# Tuning an antibody Fv against the flagellar protein FlbT

The starting design is an antibody Fv that sits across a helical patch and neighboring strands of the bacterial flagellar protein FlbT. All structures and effects here are model predictions, plausible but experimentally unverified.

Target: MSRSINLSLRGQERIFINGAVLRVDRKVTIELLNDATFLLEAHVLQVEQAKTPLRQLYFIAQAMLIDPSNAGQVRQAYDKVEQAILDQTPDRPVVAALAAARDLLNRGRPFEVLRMLRGVFEPEDAPSRPNSNSLTHQVA

Starting design: VH: QITLKESGPTLVKPTQTLTLTCTVSGFSFYKPPDHWIRQPPGKALEWLGVIESNGNTKYNAAFMSRLTITKDNSKNQVVLTMNNMDPVDTATYYCARAGIGIEYAAYWGQGTLVTVSS VL: DIQMTQSPSSLSASVGDRVTITCKASQDISSLLAWYQQKPGKAPKLLIYDASRRFTGVPDRFSGSGYGTDFTFTISSLQPEDIATYFCQQAYNSPWTFGQGTKLEIK

Here is the predicted structure of the unmutated complex.
Amino acid sequence: MSRSINLSLRGQERIFINGAVLRVDRKVTIELLNDATFLLEAHVLQVEQAKTPLRQLYFIAQAMLIDPSNAGQVRQAYDKVEQAILDQTPDRPVVAALAAARDLLNRGRPFEVLRMLRGVFEPEDAPSRPNSNSLTHQVA
Amino acid sequence: QITLKESGPTLVKPTQTLTLTCTVSGFSFYKPPDHWIRQPPGKALEWLGVIESNGNTKYNAAFMSRLTITKDNSKNQVVLTMNNMDPVDTATYYCARAGIGIEYAAYWGQGTLVTVSS
Amino acid sequence: DIQMTQSPSSLSASVGDRVTITCKASQDISSLLAWYQQKPGKAPKLLIYDASRRFTGVPDRFSGSGYGTDFTFTISSLQPEDIATYFCQQAYNSPWTFGQGTKLEIK
Repeated sequence: MSRSINLSLRGQERIFINGAVLRVDRKVTIELLNDATFLLEAHVLQVEQAKTPLRQLYFIAQAMLIDPSNAGQVRQAYDKVEQAILDQTPDRPVVAALAAARDLLNRGRPFEVLRMLRGVFEPEDAPSRPNSNSLTHQVA
Repeated sequence: QITLKESGPTLVKPTQTLTLTCTVSGFSFYKPPDHWIRQPPGKALEWLGVIESNGNTKYNAAFMSRLTITKDNSKNQVVLTMNNMDPVDTATYYCARAGIGIEYAAYWGQGTLVTVSS
Repeated sequence: DIQMTQSPSSLSASVGDRVTITCKASQDISSLLAWYQQKPGKAPKLLIYDASRRFTGVPDRFSGSGYGTDFTFTISSLQPEDIATYFCQQAYNSPWTFGQGTKLEIK
């Protein structure tokens, strides 16, 4: 038991954990006594917020956490969008975050990927490149 | 962006079976619960039922005996079947999808008019 | 089934006015209440969930409050595009049930 994580949840706040969705009726602290895949409600991106390639990548990674049973197919979509972003010659902080996120995925730690990607999001109101035809929109 | 679209509009005769198909397009990496909800002319919305991510269904007891909701994940479709239609079932029928971690109808189809005429 | 009763059934107000609509549940539903906007000929649009949380993309002039049985929806400064019918909905128990709606018109 070398690793313990404390999660604080406010009343009515949700958490996704290992494919389940929990809601608490009051403020609680939950101690994770072993490894788990989790996603806090505050960090959930809804589909209409996935407007930029980085947010689309985040949305794809998020799906691995919400439904771990589909992670393999979702990983393929992640790799395609990641490559599309890298082909746009992004700023150095973005390149570093993508490399760190890929390392986390390869080490079986997808829950940390979302934090890494959030750190390089552009402001929501910033002008964005046209991202029509992004591969994250259609995976057929 | 996510788009839901119901089939129709539909005219059915009393006692016939209604089948409506909701086609979902857009980001579809996981499947939140999908609901069927109807609105009779000039009246409040009525919840019919839900098919959850795992395929489990819950139905409004008022319609339970004649109502089936199924899904076809390969076609991104959710299907409503309602037997023994009656003129009082005339309404606009909506499919709706829950938000991620939000147990409410976050995304709605445009609706389809179902007229049951004797 | 949980009955949801809205007040008023219709309302007329001027642009810039503060508008308040109430919703009462027939039993305690905690905070599991949503507010929807429905424009004529259109599907409902989710505005508020969990009584007080705005859904993404919803302007901050829309707000909600309440717990238990009594809930309030507020438009802080009415805009012309806010002409619609507004509904509450409880998500505490199956079946989901909706208020009868409040029709909002501009003077």

Numbering is sequential along each chain. Antibody residues are marked VH or VL, and unmarked residues belong to the target.

In CDR-H1, VH Phe27, Phe29 and Tyr30 cover the helical patch. In CDR-H3, VH Ile100 rests against Phe16, Val44 and Phe59, while VH Glu103 pairs with Arg14 and Arg23. CDR-L2 adds salt bridges from VL Asp50 to Arg14 and from VL Arg53 to Glu41. Each variant is built on, and compared with, the incumbent, the best design so far.

## Variant 1

With VH p.Tyr30Phe, p.Glu103Gly and p.Ala105Leu, predicted affinity falls sharply. No reliable binding mode emerges. Losing the VH Glu103 salt bridges to Arg14 and Arg23 is a plausible cause, though the other substitutions may contribute.

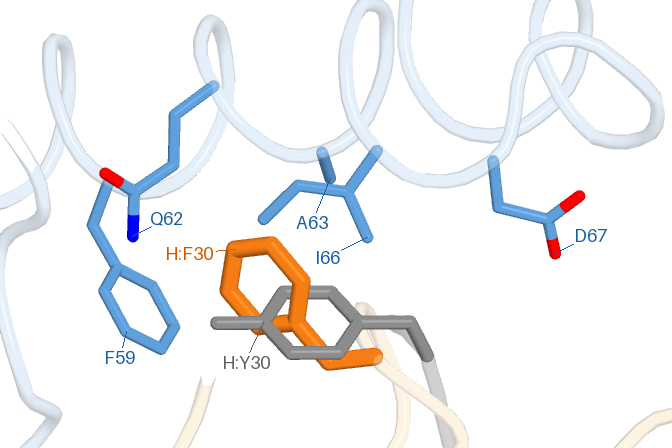
VH p.Tyr30Phe near Phe59 and Ile66, with the old side chain gray, the new one orange and target residues blue. Each close-up shows one of several predicted models, with close polar atoms joined by dashes; a bond that most other predictions lack is treated as absent in the text.

## Variant 2

VH p.Ile102Val is expected to enhance affinity and joins the incumbent. Either side chain only grazes Gln46, so direct contacts do not explain the gain. VL Arg53 is no longer close to Arg10, which may ease repulsion.

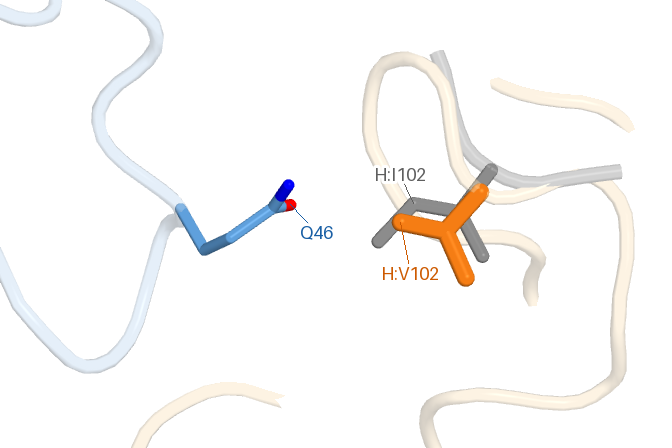
VH p.Ile102Val beside Gln46.

## Variant 3

Combining VH p.Phe29Ala and p.Ile100Asn with VL p.Arg53Asn makes predicted affinity fall steeply. The complex cannot be placed with confidence. The substitutions remove a ring from Phe59, Ile60 and Ala77, put an amide where hydrocarbon meets Phe16 and Val44, and delete the charge paired with Glu41. Any of these could be costly.

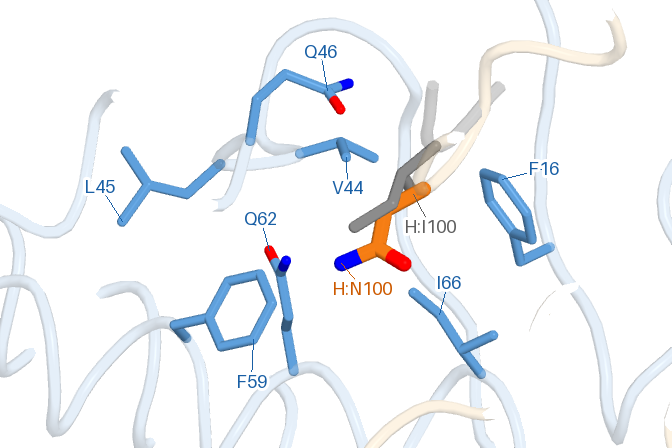
VH p.Ile100Asn with Phe16, Val44 and Phe59.

## Variant 4

VH p.Tyr30Arg, p.Gly101Phe and p.Tyr104Phe together are expected to reduce affinity. VH Arg30 still meets Ile66, and VH Phe104 has no stable partner. VH Phe101 gains packing against Phe16, Val21 and Val44, but its backbone hydrogen bond to Arg14 disappears, as does the VH Glu103 salt bridge to that arginine. Those losses may outweigh the packing.

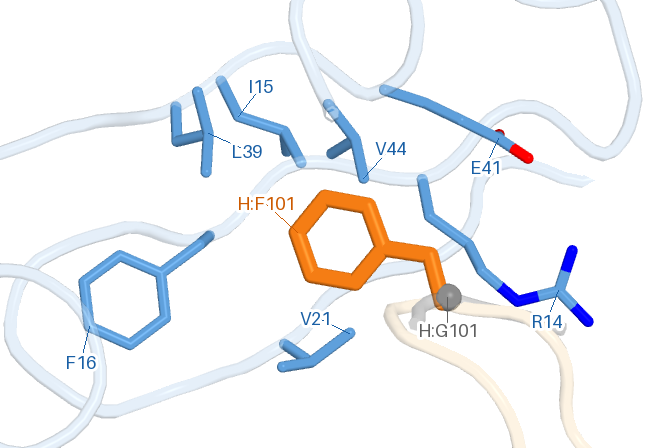
VH p.Gly101Phe with Arg14, Phe16, Val21 and Val44.

## Variant 5

With VH p.Phe27Tyr and VL p.Tyr49Asn, predicted affinity falls. VH Tyr27 touches Val47 and Phe59 but gives up Ala50, Gln56 and Ile60. In the framework, the shorter VL Asn49 loses the tyrosine's hydrogen bond to Glu41. The two effects cannot be separated here.

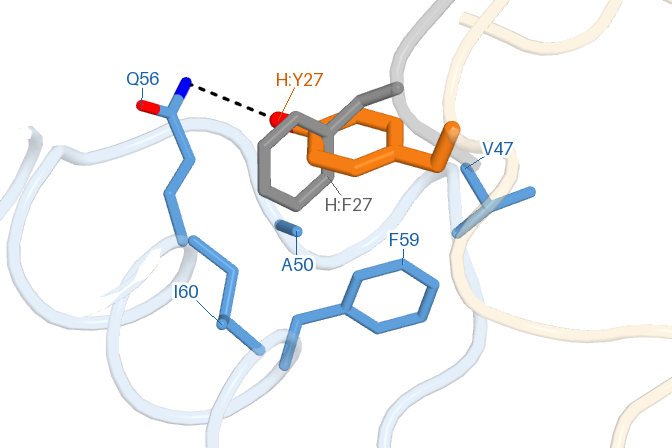
VH p.Phe27Tyr with Val47, Phe59 and Ile60.

## Variant 6

VH p.Ile100Thr plus VL p.Ser31Asn and p.Phe55Asn is expected to reduce affinity. The smaller, more polar VH Thr100 keeps the backbone hydrogen bond to Gln46 but no longer reaches Phe59 or Ile66, and VL Asn55 lets go of Gln46. A new hydrogen bond from VL Asn31 to Arg23 apparently cannot compensate.

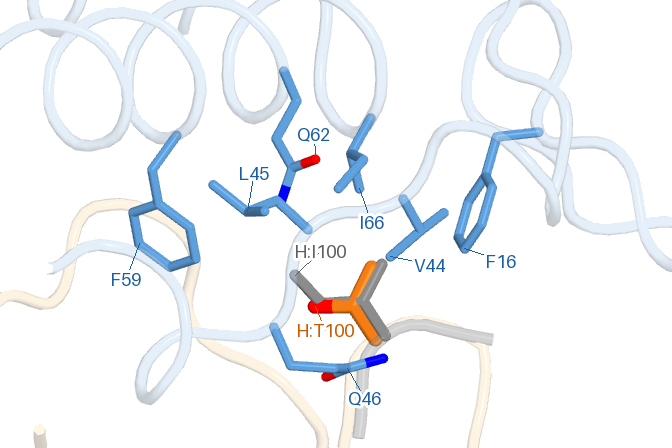
VH p.Ile100Thr with Val44, Gln46, Phe59 and Ile66.

## Variant 7

After VH p.Phe27Val with VL p.Asp50Pro and p.Arg53Lys, predicted affinity falls a long way. VH Val27 reaches only Val47, and both CDR-L2 salt bridges vanish. VL Lys53 retains the positive charge yet holds neither Glu41 nor the Gln12 backbone, perhaps because it lacks arginine's branched head or because the proline reshapes the loop.

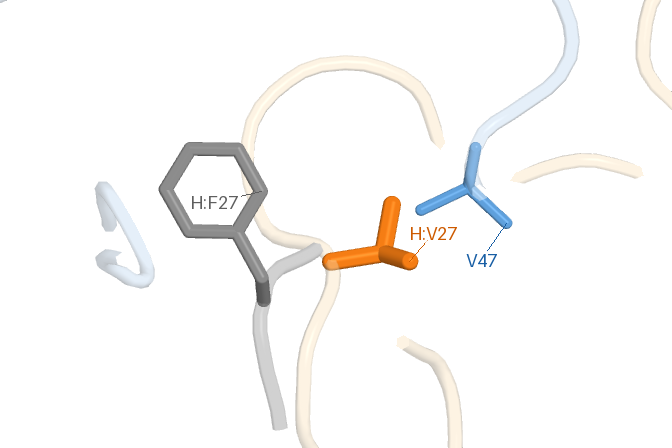
VH p.Phe27Val beside Val47, with the old binder overlaid on the new pose.

## Variant 8

VL p.Tyr49Asn and p.Thr56Arg are expected to reduce affinity. The framework hydrogen bond to Glu41 is lost again. VL Arg56 trades Gln46 for Gln49 and lies against Glu48 without forming a salt bridge, so its charge brings no evident reward.

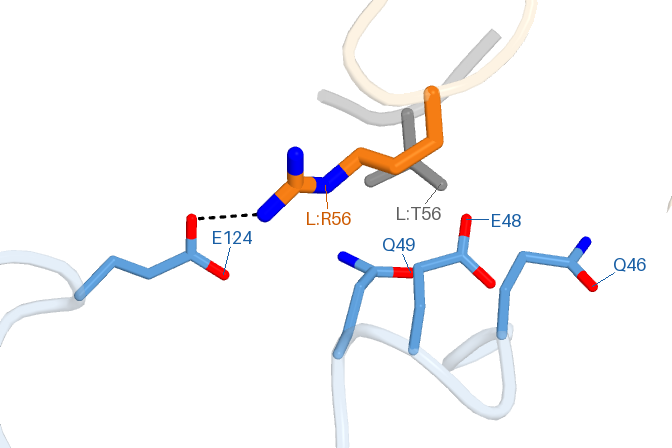
VL p.Thr56Arg with Gln46, Glu48 and Gln49.

## Variant 9

When VH p.Gly101Asp accompanies VL p.Tyr49Asn, predicted affinity falls drastically. The model finds no dependable pose. Beyond the missing tyrosine, a carboxylate near Phe16, Val44 and the acidic Glu41 would probably suffer both desolvation and repulsion.

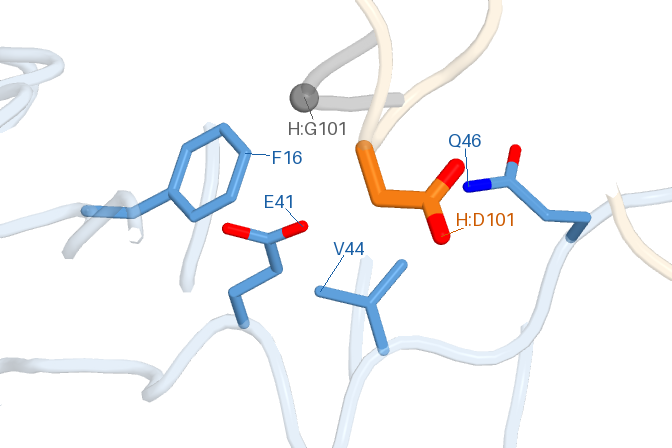
VH p.Gly101Asp overlaid on the earlier design's pose, near Phe16, Glu41 and Val44.

## Variant 10

VL p.Leu32Ile leaves predicted affinity about level, and the incumbent stays. Packing against Arg23 dwindles to a glancing touch, suggesting that this CDR-L1 contact contributes little.

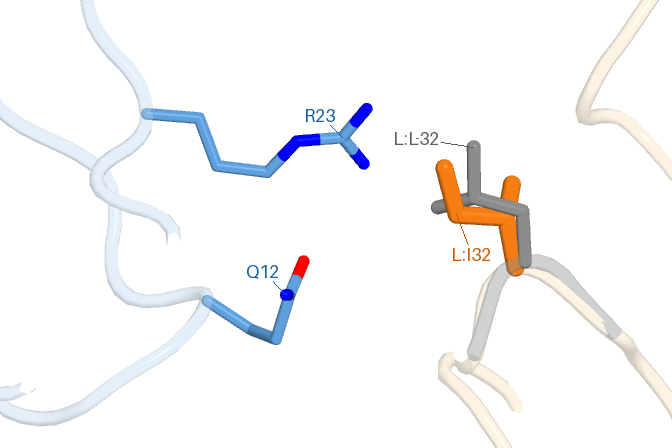
VL p.Leu32Ile with Gln12 and Arg23.

## Variant 11

VH p.Tyr107Phe with VL p.Tyr49Val is expected to reduce affinity greatly. VH Phe107 still lies on Val47 and Glu48 but lacks the hydroxyl that bonds to Glu48. VL Val49 loses the bond to Glu41, which now sits near the like-charged VL Asp50. Leaving both glutamates without these donors probably explains the drop.

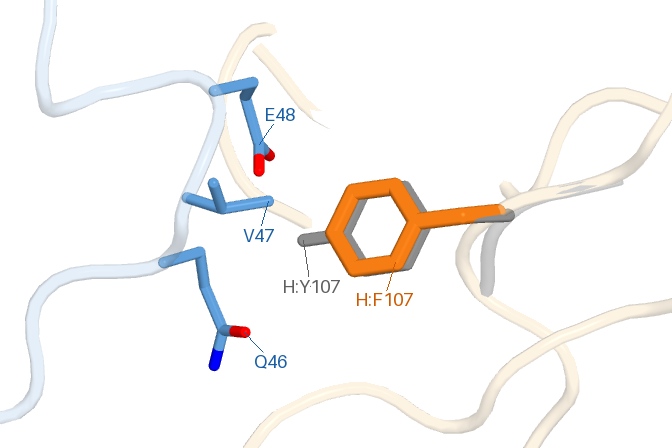
VH p.Tyr107Phe with Val47 and Glu48.

## Variant 12

With VH p.Phe29Leu and p.Gly101Leu, predicted affinity falls. VH Leu101 preserves the backbone bond to Arg14 and adds Phe16, Val21 and Val44. However, VH Leu29 keeps only Ile60, surrendering Phe59 and Ala77, so reduced coverage of the helical patch may dominate.

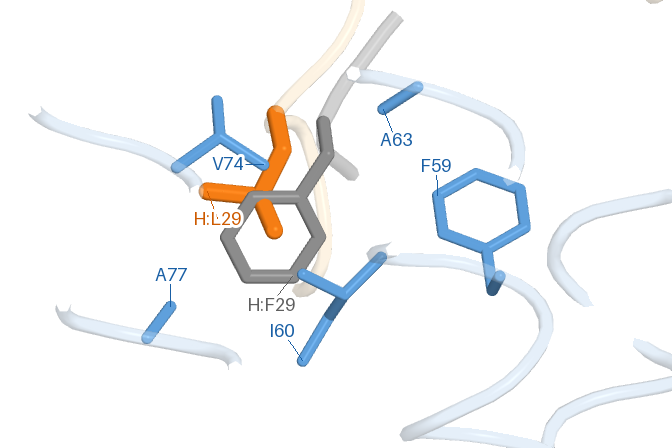
VH p.Phe29Leu with Phe59, Ile60 and Ala77.

## Variant 13

VH p.Gly99Ala and p.Gly101Phe are expected to enhance affinity, and both carry forward. VH Ala99, like the glycine, merely brushes Gln46. VH Phe101 lies against Arg14, Ile15, Phe16, Val21, Glu41 and Val44, and unlike in variant 4 its backbone bond to Arg14 survives. The ring plausibly fills vacant hydrophobic space while alanine may steady the loop, but neither is tested alone.

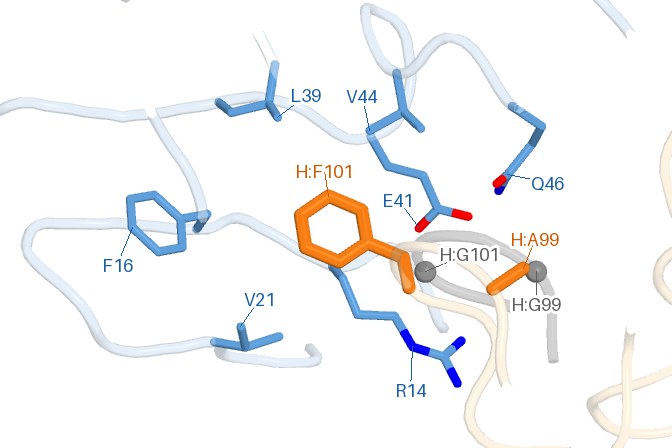
VH p.Gly101Phe and p.Gly99Ala with Arg14, Phe16, Val44 and Gln46.

## Variant 14

After VH p.Ser28Thr and p.Val102Ile, predicted affinity is essentially unchanged, and neither is kept. VH position 28 makes no lasting contact either way, and VH Ile102 only skims Arg14 and Gln46, consistent with peripheral roles.

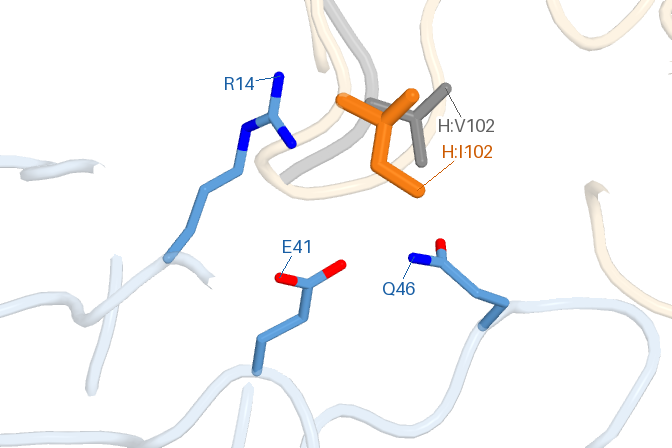
VH p.Val102Ile with Arg14, Glu41 and Gln46.

## Variant 15

VH p.Tyr30Met with VL p.Leu32Val holds predicted affinity roughly steady, so the incumbent stands. VH Met30 settles against Phe59, Ala63 and Ile66, where tyrosine only grazes Ala63. VH Ile100 loses Ile66, possibly offsetting that gain, and VL position 32 remains marginal at Arg23.

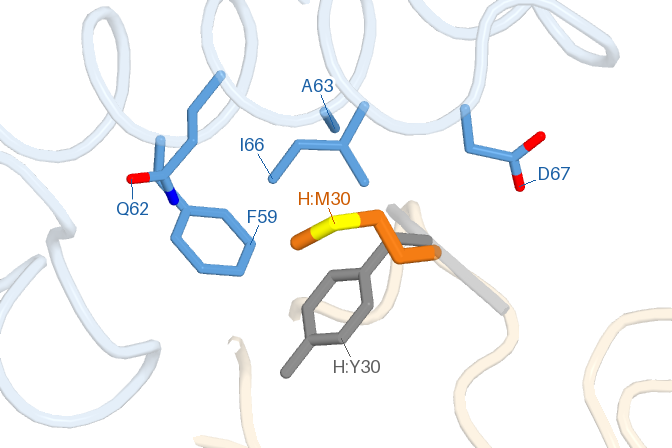
VH p.Tyr30Met with Phe59, Ala63 and Ile66.

## Variant 16

VH p.Tyr30Phe and p.Phe101Leu with VL p.Ser31Ala are expected to reduce affinity. VH Leu101 retains the backbone bond but stops packing against Arg14 and Ile15, while VL Ala31 loses serine's hydrogen bond to Gln12. Either could matter. VH position 30 is scarcely engaged before or after.

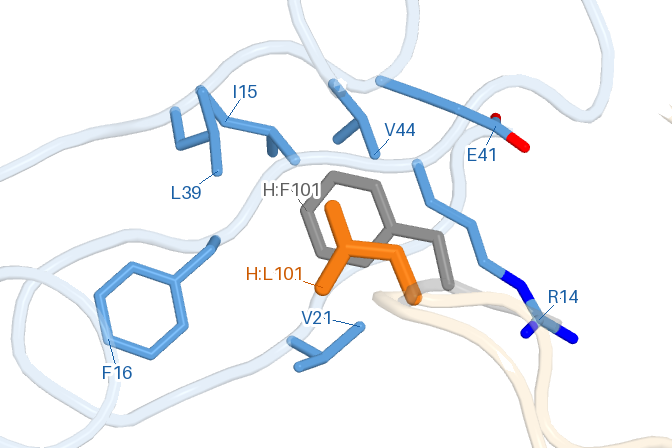
VH p.Phe101Leu with Arg14, Ile15 and Phe16.

## Variant 17

With VH p.Pro32Leu, VH p.Val102Ile and VL p.Ser31His, predicted affinity rises, and all three are kept. VL His31 packs against Gln12 in place of a hydrogen bond, VH Ile102 stays peripheral, and VH Leu32 makes no stable contact. VH Tyr30 now hydrogen-bonds to Gln62 and the backbones of Phe59 and Ala63, although VH Phe27 and VH Phe29 shed some packing. Removing proline may let CDR-H1 resettle, but no single substitution can be credited.

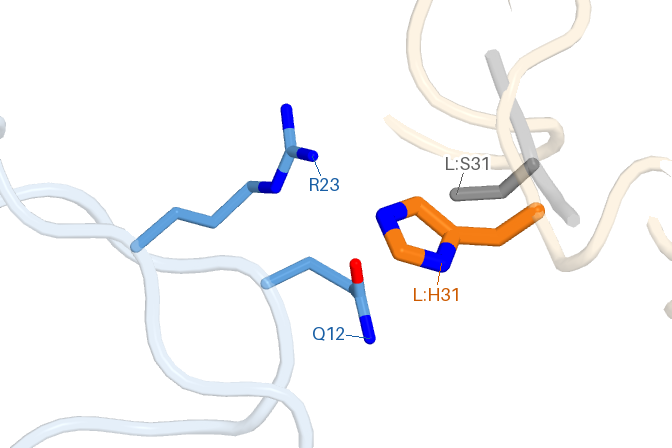
VL p.Ser31His with Gln12 and Arg23.

## The final design and what FlbT wants

Variant 17 is the best overall, with predicted affinity far above the start and a confidently modelled interface. It carries VH p.Pro32Leu, p.Gly99Ala and p.Gly101Phe plus VL p.Ser31His, with VH Ile102 restored.

Final design: VH: QITLKESGPTLVKPTQTLTLTCTVSGFSFYKLPDHWIRQPPGKALEWLGVIESNGNTKYNAAFMSRLTITKDNSKNQVVLTMNNMDPVDTATYYCARAAIFIEYAAYWGQGTLVTVSS VL: DIQMTQSPSSLSASVGDRVTITCKASQDISHLLAWYQQKPGKAPKLLIYDASRRFTGVPDRFSGSGYGTDFTFTISSLQPEDIATYFCQQAYNSPWTFGQGTKLEIK

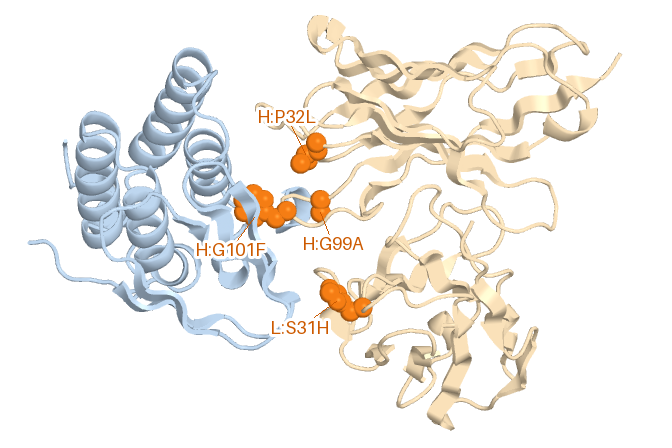
The final complex, with the target pale blue, the binder pale orange and side chains that differ from the start as orange spheres.

The predictions favor a hydrophobic CDR-H3 tip: VH Ile100 on Val44 and Phe59, and VH Phe101 against Phe16, Val21, Leu39, Val44 and Ile66, with their respective backbone bonds to Gln46 and Arg14 intact. On the helical patch they favor keeping VH Phe27 and VH Phe29, alongside a hydrogen-bonding VH Tyr30.

Around that core, the preferred designs give the target's charges partners: VL Asp50 for Arg14, VL Tyr49 and VL Arg53 for Glu41, and VH Tyr107 for Glu48. VH position 28 and VL position 32 appear to tolerate conservative changes. Judging mostly from combined substitutions, the predictions argue against shrinking the CDR-H1 phenylalanines, placing polar or acidic side chains at VH positions 100 and 101, or removing the tyrosine hydroxyls that meet the target's glutamates.